A binder for this site has to satisfy two kinds of surface at once. The target, a DUF1918 domain-containing protein from Streptomyces, offers a small nonpolar patch surrounded by acidic residues, with a few basic residues among them. Greasy side chains suit the patch but gain little from the charged rim, while side chains that suit the rim pay a cost when they are buried. The binder is an antibody Fv, numbered sequentially along each chain.

Target sequence: MSIEIGTRVRFTRGHSRAGQVGIVDDVDAFDDNSPYRVVDDEGEFLGWTGDVEPVTSASSDQHREALVTRAKELLAGTPHTVADIIAMANFLAGGDA

Starting design, heavy-chain then light-chain: VH: EVQLQQPGPVLVKPGASVRMSCKASGYTFTDHFMNWVKQSHGKSLEWIGIIDPEDGNFKYNQKFKGKATLTVDTSSSTAYMELNSLTSEDSAVYYCTREYSGYGGTASFDYWGQGTSVTVSS VL: DVVLTQTPLSLPVNIGDQASISCKSTKSLVSLNRKNRLDWYLQKPGQSPQLLIYLASNRYSGVPDRFSGSGSGTDFTLKISRVEAEDLGVYYCFQDLRGYTFGSGTKLEIK

This is the structural model for those sequences.
Amino acid sequence: MSIEIGTRVRFTRGHSRAGQVGIVDDVDAFDDNSPYRVVDDEGEFLGWTGDVEPVTSASSDQHREALVTRAKELLAGTPHTVADIIAMANFLAGGDA
Amino acid sequence: EVQLQQPGPVLVKPGASVRMSCKASGYTFTDHFMNWVKQSHGKSLEWIGIIDPEDGNFKYNQKFKGKATLTVDTSSSTAYMELNSLTSEDSAVYYCTREYSGYGGTASFDYWGQGTSVTVSS
Amino acid sequence: DVVLTQTPLSLPVNIGDQASISCKSTKSLVSLNRKNRLDWYLQKPGQSPQLLIYLASNRYSGVPDRFSGSGSGTDFTLKISRVEAEDLGVYYCFQDLRGYTFGSGTKLEIK
Repeated sequence: MSIEIGTRVRFTRGHSRAGQVGIVDDVDAFDDNSPYRVVDDEGEFLGWTGDVEPVTSASSDQHREALVTRAKELLAGTPHTVADIIAMANFLAGGDA
Repeated sequence: EVQLQQPGPVLVKPGASVRMSCKASGYTFTDHFMNWVKQSHGKSLEWIGIIDPEDGNFKYNQKFKGKATLTVDTSSSTAYMELNSLTSEDSAVYYCTREYSGYGGTASFDYWGQGTSVTVSS
Repeated sequence: DVVLTQTPLSLPVNIGDQASISCKSTKSLVSLNRKNRLDWYLQKPGQSPQLLIYLASNRYSGVPDRFSGSGSGTDFTLKISRVEAEDLGVYYCFQDLRGYTFGSGTKLEIK
């Protein structure tokens, strides 16, 4: 199973960096031992390894839920539809605080 | 002062193996990745592979997979490379070089050994 | 595979001249965090390579300010504003964004 460039990953058990999070910034699919190059958020090289797994996006889901909640609050007291809530949430996600 | 000490020239027969050392001093050996580079006479530089002295994890250039073997001995702060099944195409200078740990995820090589010249006779 | 092509292959100069060396990459060297992953090395006669420039434009510690790197993406340049005798040797560019690849080399020599 190949992990793509740009994927946020966590080092798995057995690695010296186990539990640390990084980003895959290069892939060598022909290397059975160390196919993934991993860097931190500052771009610091963390190593080549095969001992990583994708990070599930629980915080991304929480962020989307927060945007929907805020959209509902902003539209409260006015007639609106679910589509209006989604449009407002998308507006908020577009960078206008 | 950071130093990477490599042995002097070696002359070997075709088909043989050679194991060369790279003894590090002046820094914490396990804090920096160690890389190996080949320079054939009059030709450009080729990256061979990288080893993490912290845990022994490695990656080879696919061209050198099966040809080169990288290991470390942390108790002596020494990296090793073994080349097997030598041919005249393996005649070259082989450098060990330390990866600069710093900014932006670069694999910049800030200190180099003086190189080991390997000559595969005839 | 990324190929780095340097021009010229040989650059004869007089002491005091400006020198300019080109490195062209077959693929963009811009990382996910928007840095150009290109280094320059000098190998003086009979010596190991030494780091001059990292991330396209940053001088390594102790490198004189007559050396400057520039460029982005696929096109990079190393300039030496006033060549000194100690600058003679072979210059290599190097990339680490997709695998690890050295350029073909440019020999800076007296003419």

The nonpolar patch centers on the target's F45, L46 and W48, with I5 and I23 nearby. The acidic rim includes D25, D26, D28, D31, D32, E42 and E44; R17, R37 and H15 interrupt it. In the starting model, heavy-chain F33 covers F45 and L46, heavy-chain K59 pairs with D28 and D31, and light-chain R98 faces D25 and D26. No binding was measured at any point: the structures and the outcomes alike are computed by a structure prediction model. Each round is compared with the reference, the best design so far.

Round 1 tests heavy-chain Y103→P. Y103 lies in CDR-H3 and makes only slight contact with the target's E44. The interface with the target after this replacement is predicted to be plausibly more stable, and P103 enters the reference. P103 itself has no lasting contact. Instead, heavy-chain S101 now hydrogen-bonds to R17 and to the backbone of F45, and heavy-chain A107 packs against F45, while light-chain R37 loses its salt bridge with D25. Proline's rigidity may favor a loop shape that suits its neighbors.

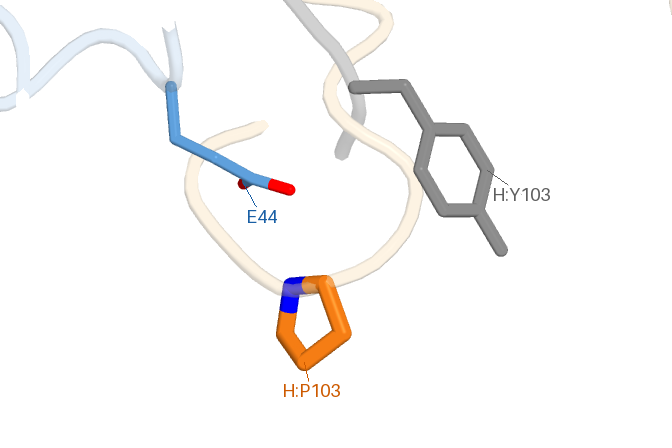
Heavy-chain Y103→P near the target's E44, with the old side chain in gray, the new one in orange and the target in blue. Each close-up shows one of several predicted models, with close polar atoms joined by dashes; the discussion ignores those that don't recur across predictions.

Round 2 combines heavy-chain G102→D + light-chain R98→N. G102, in CDR-H3, lightly touches E44. R98, in CDR-L3, packs against D26, forms a salt bridge with it and hydrogen-bonds to the backbone of D25. Against the target, the pair is predicted to be strongly unfavorable, and the reference stands. Neither new residue is placed with confidence. Asparagine gives up the positive charge facing two aspartates, and D102 adds a negative one near E44; either could contribute, and the round cannot separate them.

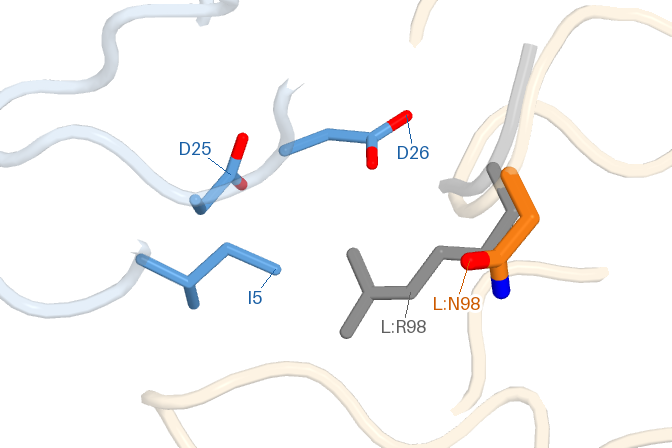
Light-chain R98→N beside the target's I5, D25 and D26.

Round 3 takes heavy-chain G102→N alone, at the same glycine beside E44. Scoring of G102→N against the target places it below the reference in the prediction, so G102 stays. N102 still only grazes E44. Backbone pairing appears between heavy-chain G104 and E42 and between G105 and G43, and light-chain R37 regains D25, but S101 loses both its hydrogen bonds and A107 leaves F45. The likely reason is that a side chain at this glycine shifts the loop.

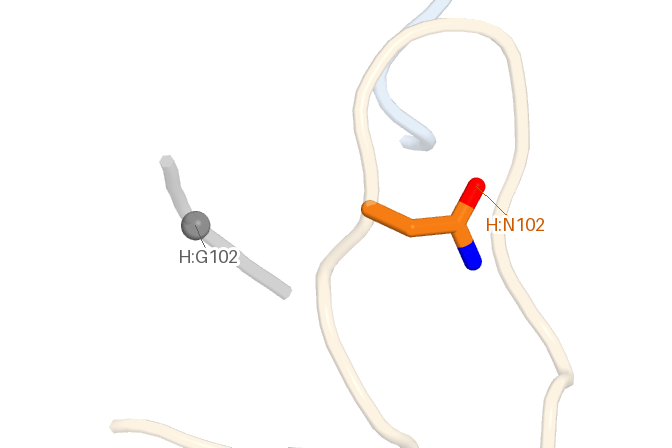
Heavy-chain G102→N, with no target residue close enough to be drawn.

Round 4 pairs light-chain L97→K + R98→M, both in CDR-L3. L97 lightly touches D25, D26 and R37 of the target, and R98 makes the acidic contacts described above. The interface with the target after these replacements is predicted to be much less stable, and both are dropped. M98 still packs against D26, but without a charge to pair with it. K97 brings a positive charge nearby, yet forms no salt bridge. Heavy-chain S101 loses its hydrogen bonds, as does light-chain Y100 with W48. Loss of the arginine's charge is a plausible part of the cost.

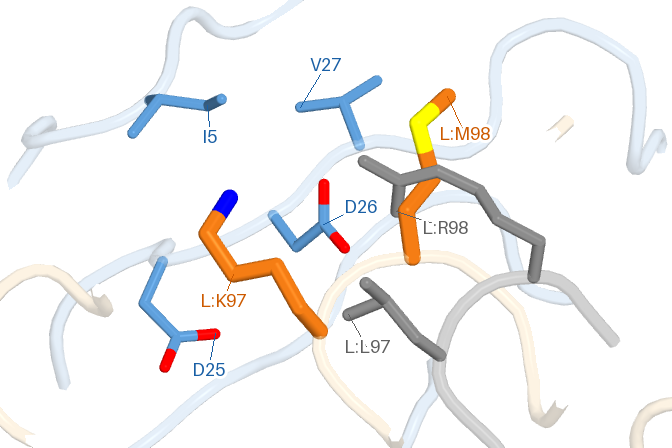
Light-chain L97→K and R98→M near the target's I5, D25, D26 and V27.

Round 5 tests light-chain D96→S. D96, in CDR-L3, forms a salt bridge with the target's R37, and its backbone hydrogen-bonds to the same residue. Against the target, D96→S is predicted to be unfavorable, and D96 is kept. S96 makes only a glancing contact with R37, and light-chain Y100 loses its hold on W48. Serine is neutral and cannot replace the charge pairing, which probably explains much of the loss.

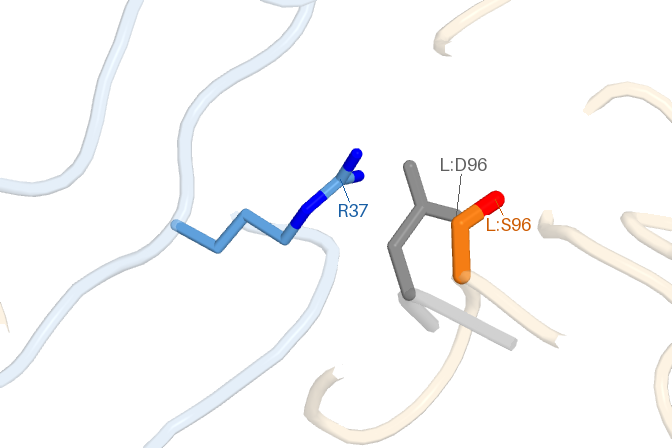
Light-chain D96→S facing the target's R37.

Round 6 tests light-chain N33→D. N33, in CDR-L1, hydrogen-bonds through its side chain to the backbone of E42. Scoring of N33→D against the target places it far below the reference in the prediction, and N33 remains. D33 has no reliable position in the model. The two side chains are close in size, so the new negative charge near acidic E42 is the likelier problem.

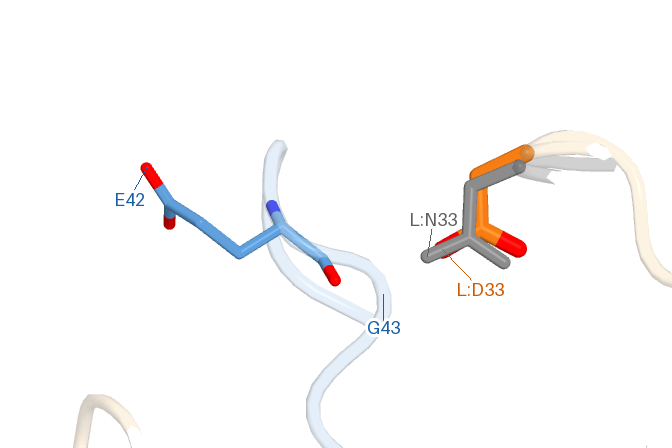
Light-chain N33→D near the target's E42 and G43.

Round 7 tests light-chain R34→Y, a CDR-L1 position with no lasting contact to the target. The interface with the target after R34→Y is predicted to be plausibly as stable as before, and the reference keeps R34. Y34 also finds no lasting contact. Light-chain R37 regains its salt bridge with D25, while heavy-chain S101 loses R17. A residue facing away from the interface would be expected to matter little.

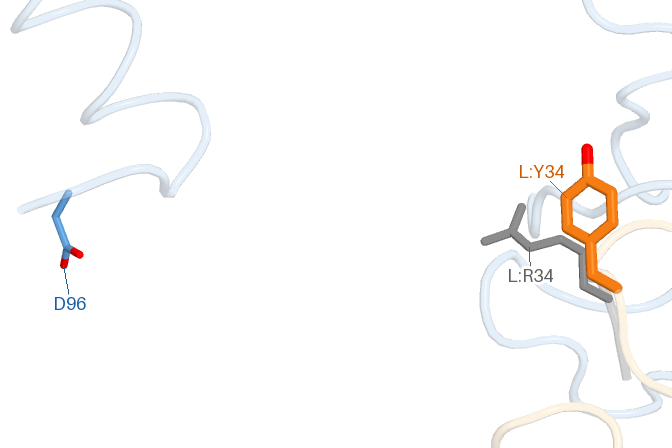
Light-chain R34→Y, with the target's D96 drawn.

Round 8 combines heavy-chain G105→N + light-chain Y100→H. G105, in CDR-H3, lightly touches E44; Y100, in CDR-L3, packs against W48 and hydrogen-bonds to it. Against the target, the pair is predicted to be strongly unfavorable, and neither replacement is carried forward. Both new residues are poorly defined in the model. Histidine offers a smaller ring to the tryptophan, a possible contribution, but the share due to N105 is unknown.

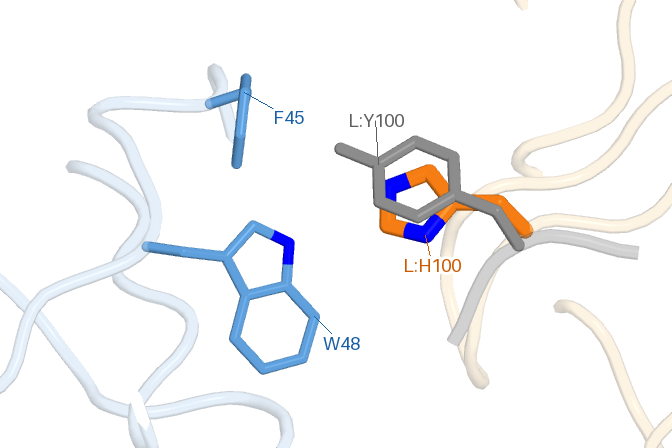
Light-chain Y100→H beside the target's F45 and W48.

Round 9 tests heavy-chain F33→Y. F33, in CDR-H1, packs against F45, L46 and G47. Scoring of F33→Y against the target places it far below the reference in the prediction, so F33 stays. Y33 keeps all three contacts and even adds a hydrogen bond to the backbone of L46. The contacts therefore do not explain the loss; the cost of burying a polar hydroxyl in a nonpolar pocket is one possibility.

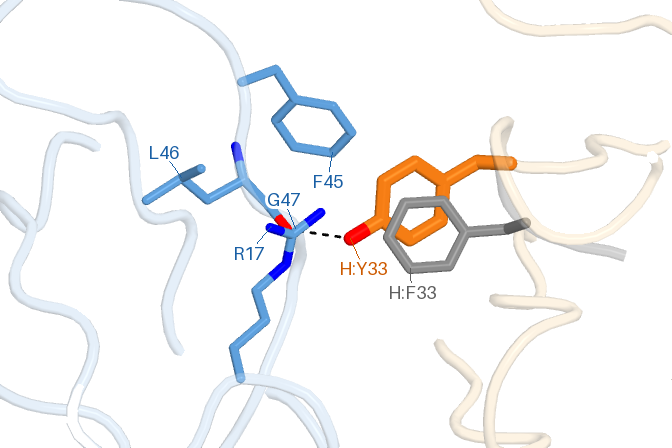
Heavy-chain F33→Y against the target's R17, F45, L46 and G47.

Round 10 combines heavy-chain F58→Y + light-chain R98→H. F58, in CDR-H2, packs against N33 of the target, and its backbone hydrogen-bonds to N33 and S34. R98 makes its contacts with D25 and D26. The interface with the target after these replacements is predicted to be plausibly more stable, and both enter the reference. Y58 keeps every contact of F58. H98 hydrogen-bonds to D26 and packs against it, and light-chain R37 now packs against the target's R37. Histidine can still meet an aspartate through a polar ring, though the gain cannot be assigned to either replacement.

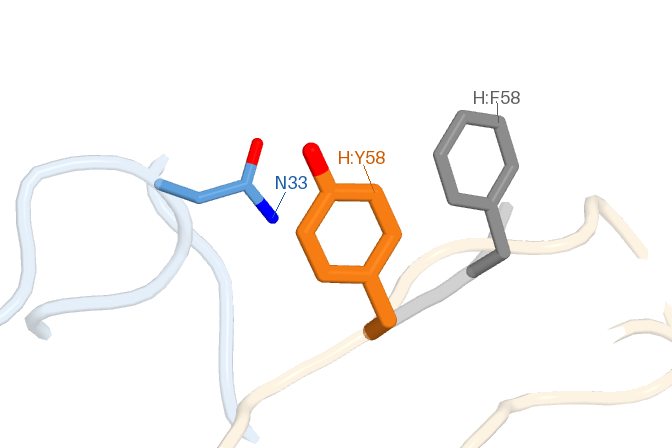
Heavy-chain F58→Y at the target's N33.

Round 11 combines light-chain L32→K + Y100→F. L32, in CDR-L1, packs against I5; Y100 holds W48 by packing and a hydrogen bond. Against the target, the pair is predicted to be strongly unfavorable, and the reference is unchanged. Neither new residue settles into a dependable position. A charged lysine suits a nonpolar neighbor poorly, and phenylalanine lacks the hydroxyl of tyrosine, so both may contribute.

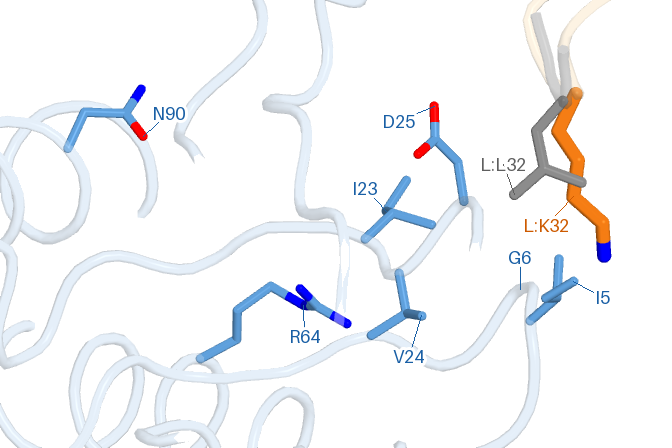
Light-chain L32→K near the target's I5, I23 and D25, with G6, V24, R64 and N90 also drawn.

Round 12 combines light-chain S31→T + L32→Y, neighbors in CDR-L1. S31 grazes D25, and L32 packs against I5. Scoring of the pair against the target places it below the reference in the prediction, and both are set aside. T31 touches D25 as lightly as before. Y32 packs against I23 and D25 but no longer against I5, and light-chain R37 leaves the target's R37. Tyrosine's bulk may be hard to fit here.

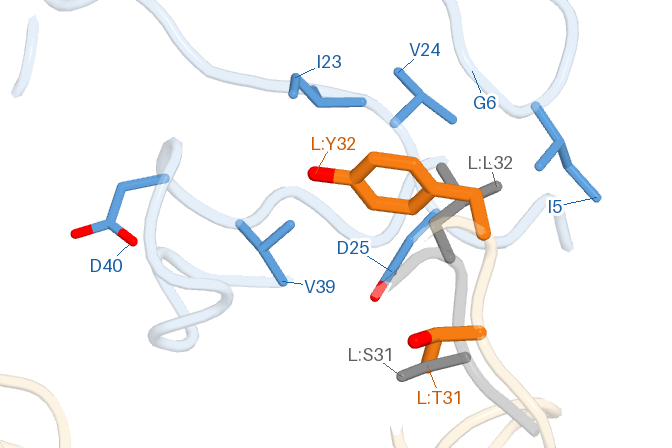
Light-chain S31→T and L32→Y near the target's I5, I23 and D25, with G6, V24, V39 and D40 also drawn.

Round 13 combines heavy-chain Y58→H + E99→M. Y58 packs against N33 and hydrogen-bonds through its backbone to N33 and S34; E99, in CDR-H3, packs against F45. The interface with the target after these replacements is predicted to be much less stable, and neither is kept. M99 still packs against F45, but H58 retains only the backbone bond to S34. Heavy-chain K65 also loses its salt bridge with D32, and S101 its bond to F45. The smaller ring of histidine may cover N33 less well, though E99→M could share the blame.

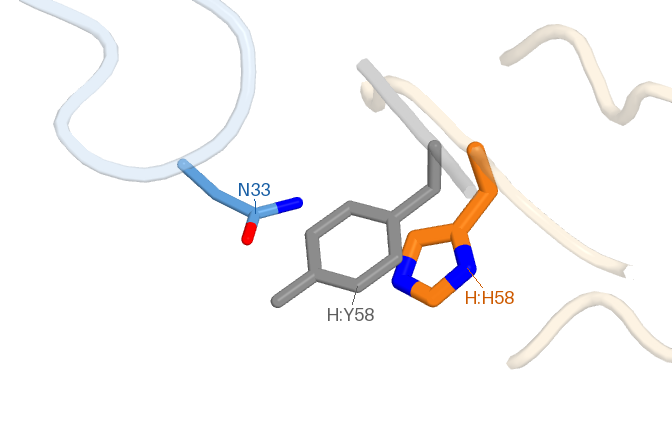
Heavy-chain Y58→H at the target's N33.

Round 14 combines light-chain L32→H + H98→N. L32 packs against I5, while H98 packs against D26 and hydrogen-bonds to it. Against the target, the pair is predicted to be strongly unfavorable, and the reference holds. The model is unsure where either new side chain lies. Polar histidine is a poor match for I5, and asparagine lacks an aromatic ring to lay against D26; the two effects remain entangled.

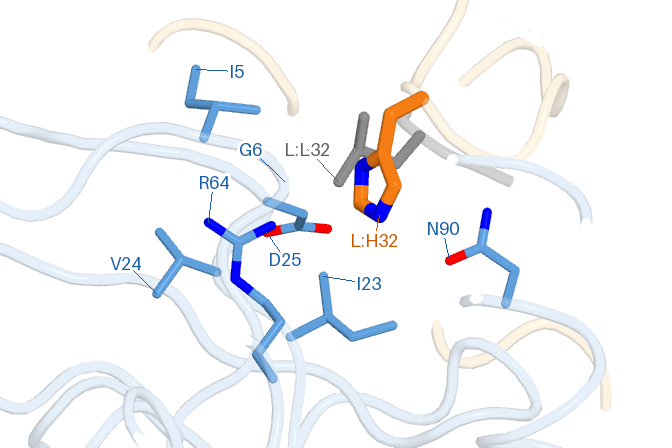
Light-chain L32→H near the target's I5, I23 and D25, with G6, V24, R64 and N90 also drawn.

Round 15 tests heavy-chain S101→D. S101, in CDR-H3, hydrogen-bonds through its side chain to the backbone of F45. Scoring of S101→D against the target places it far below the reference in the prediction, and S101 is retained. D101 has no trustworthy placement. Its negative charge close to E44 is a likely source of repulsion.

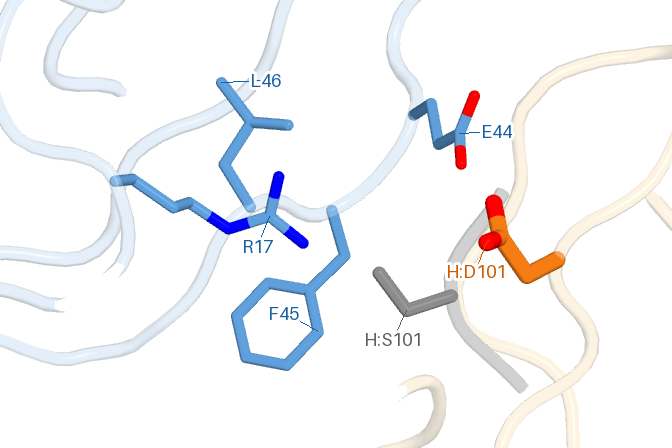
Heavy-chain S101→D near the target's R17, E44, F45 and L46.

Round 16 combines heavy-chain Y58→E + G102→T. Y58 makes its packing and backbone contacts with N33 and S34, and G102 lightly touches E44. The interface with the target after these replacements is predicted to be much less stable, and both are discarded. Confidence in the position of both new residues is lost. Glutamate replaces an aromatic ring with a negative charge next to acidic D32, a plausible penalty, but T102 may add its own.

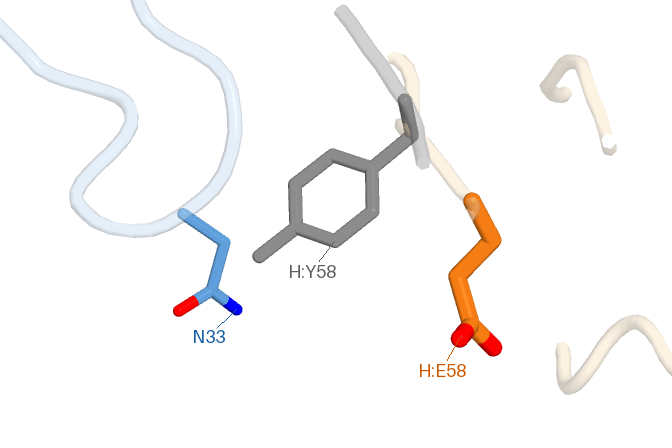
Heavy-chain Y58→E at the target's N33.

Round 17 combines heavy-chain N57→E + light-chain L32→I. N57, in CDR-H2, hydrogen-bonds to the target's N33 and to the backbone of W48; L32 packs against I5. Against the target, the pair is predicted to be favorable, and both replacements enter the reference. E57 hydrogen-bonds to H15 and T49 and packs against T49, despite lying near the like charge of D51. I32 packs against G6, I23 and D25, and its backbone hydrogen-bonds to D25. Heavy-chain K59 and G105 each lose a contact. Isoleucine stays nonpolar, which suits I23, but the credit cannot be divided.

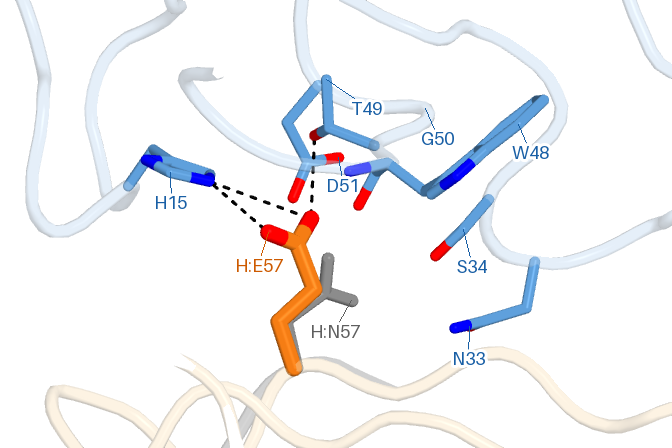
Heavy-chain N57→E near the target's H15, T49 and D51, with N33, S34, W48 and G50 also drawn.

Round 18 tests heavy-chain S101→T at the residue that hydrogen-bonds to the backbone of F45. Scoring of S101→T against the target places it level with the reference in the prediction, so S101 stays. T101 packs against F45 instead of hydrogen-bonding to it. Its extra methyl group may offset the lost bond.

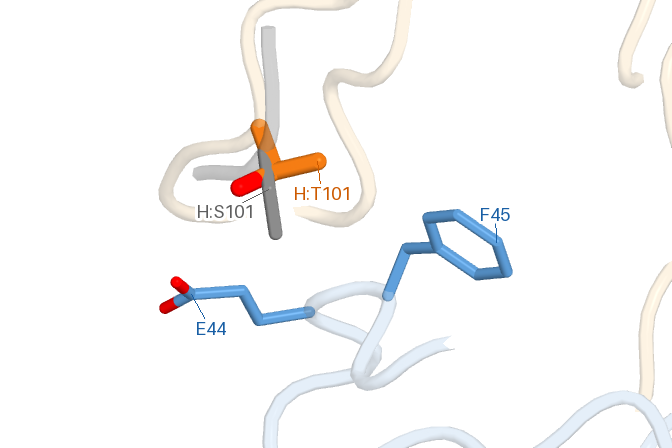
Heavy-chain S101→T beside the target's E44 and F45.

The best design overall is thus the reference set in round 17. It carries heavy-chain N57→E, F58→Y and Y103→P with light-chain L32→I and R98→H, and is predicted to be far better than the starting design.

Final design, heavy-chain then light-chain: VH: EVQLQQPGPVLVKPGASVRMSCKASGYTFTDHFMNWVKQSHGKSLEWIGIIDPEDGEYKYNQKFKGKATLTVDTSSSTAYMELNSLTSEDSAVYYCTREYSGPGGTASFDYWGQGTSVTVSS VL: DVVLTQTPLSLPVNIGDQASISCKSTKSLVSINRKNRLDWYLQKPGQSPQLLIYLASNRYSGVPDRFSGSGSGTDFTLKISRVEAEDLGVYYCFQDLHGYTFGSGTKLEIK

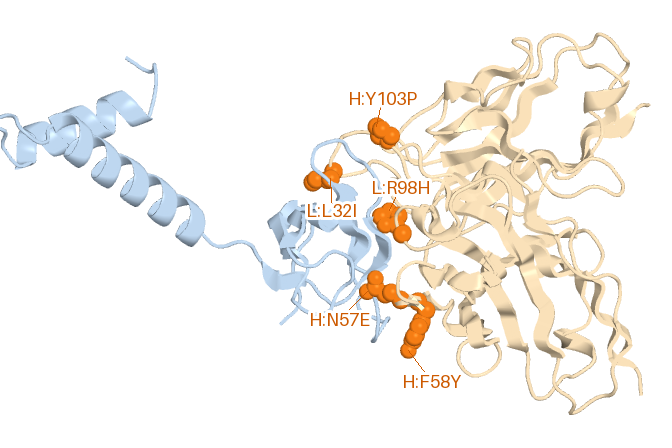
The whole final complex, with the target in pale blue, the binder in pale orange and the side chains that differ from the start as orange spheres.

Taken together, the predictions favor a binder that keeps a nonpolar core and matches charge around it. At heavy-chain 33, the patch of F45 and L46 wants phenylalanine; even tyrosine is predicted to cost a great deal. Light-chain 32 appears to want a compact aliphatic residue: lysine, histidine and tyrosine all fall short, though always with a partner replacement, and isoleucine succeeds in a pair. Light-chain 100 probably needs tyrosine against W48, since histidine and phenylalanine both appear only in failing pairs.

Around the rim, light-chain D96 answers the target's R37, and its loss alone is unfavorable. Light-chain 98 faces D25 and D26, where arginine and histidine serve but asparagine and methionine accompany large losses. Heavy-chain 58 seems to want a large aromatic ring over N33, and heavy-chain 57 accepts glutamate near H15 and T49, again on paired evidence. Heavy-chain 101 tolerates serine or threonine, but not aspartate. Heavy-chain K59 and K65 pair with acidic residues and look worth keeping, although no round replaces them.

The predictions advise against new negative charge near E42 and E44, as at light-chain 33 and heavy-chain 101, and against adding a side chain at heavy-chain G102, where asparagine alone already does harm. Proline at heavy-chain 103 is a reminder that a residue with little contact of its own can still matter through the loop it shapes.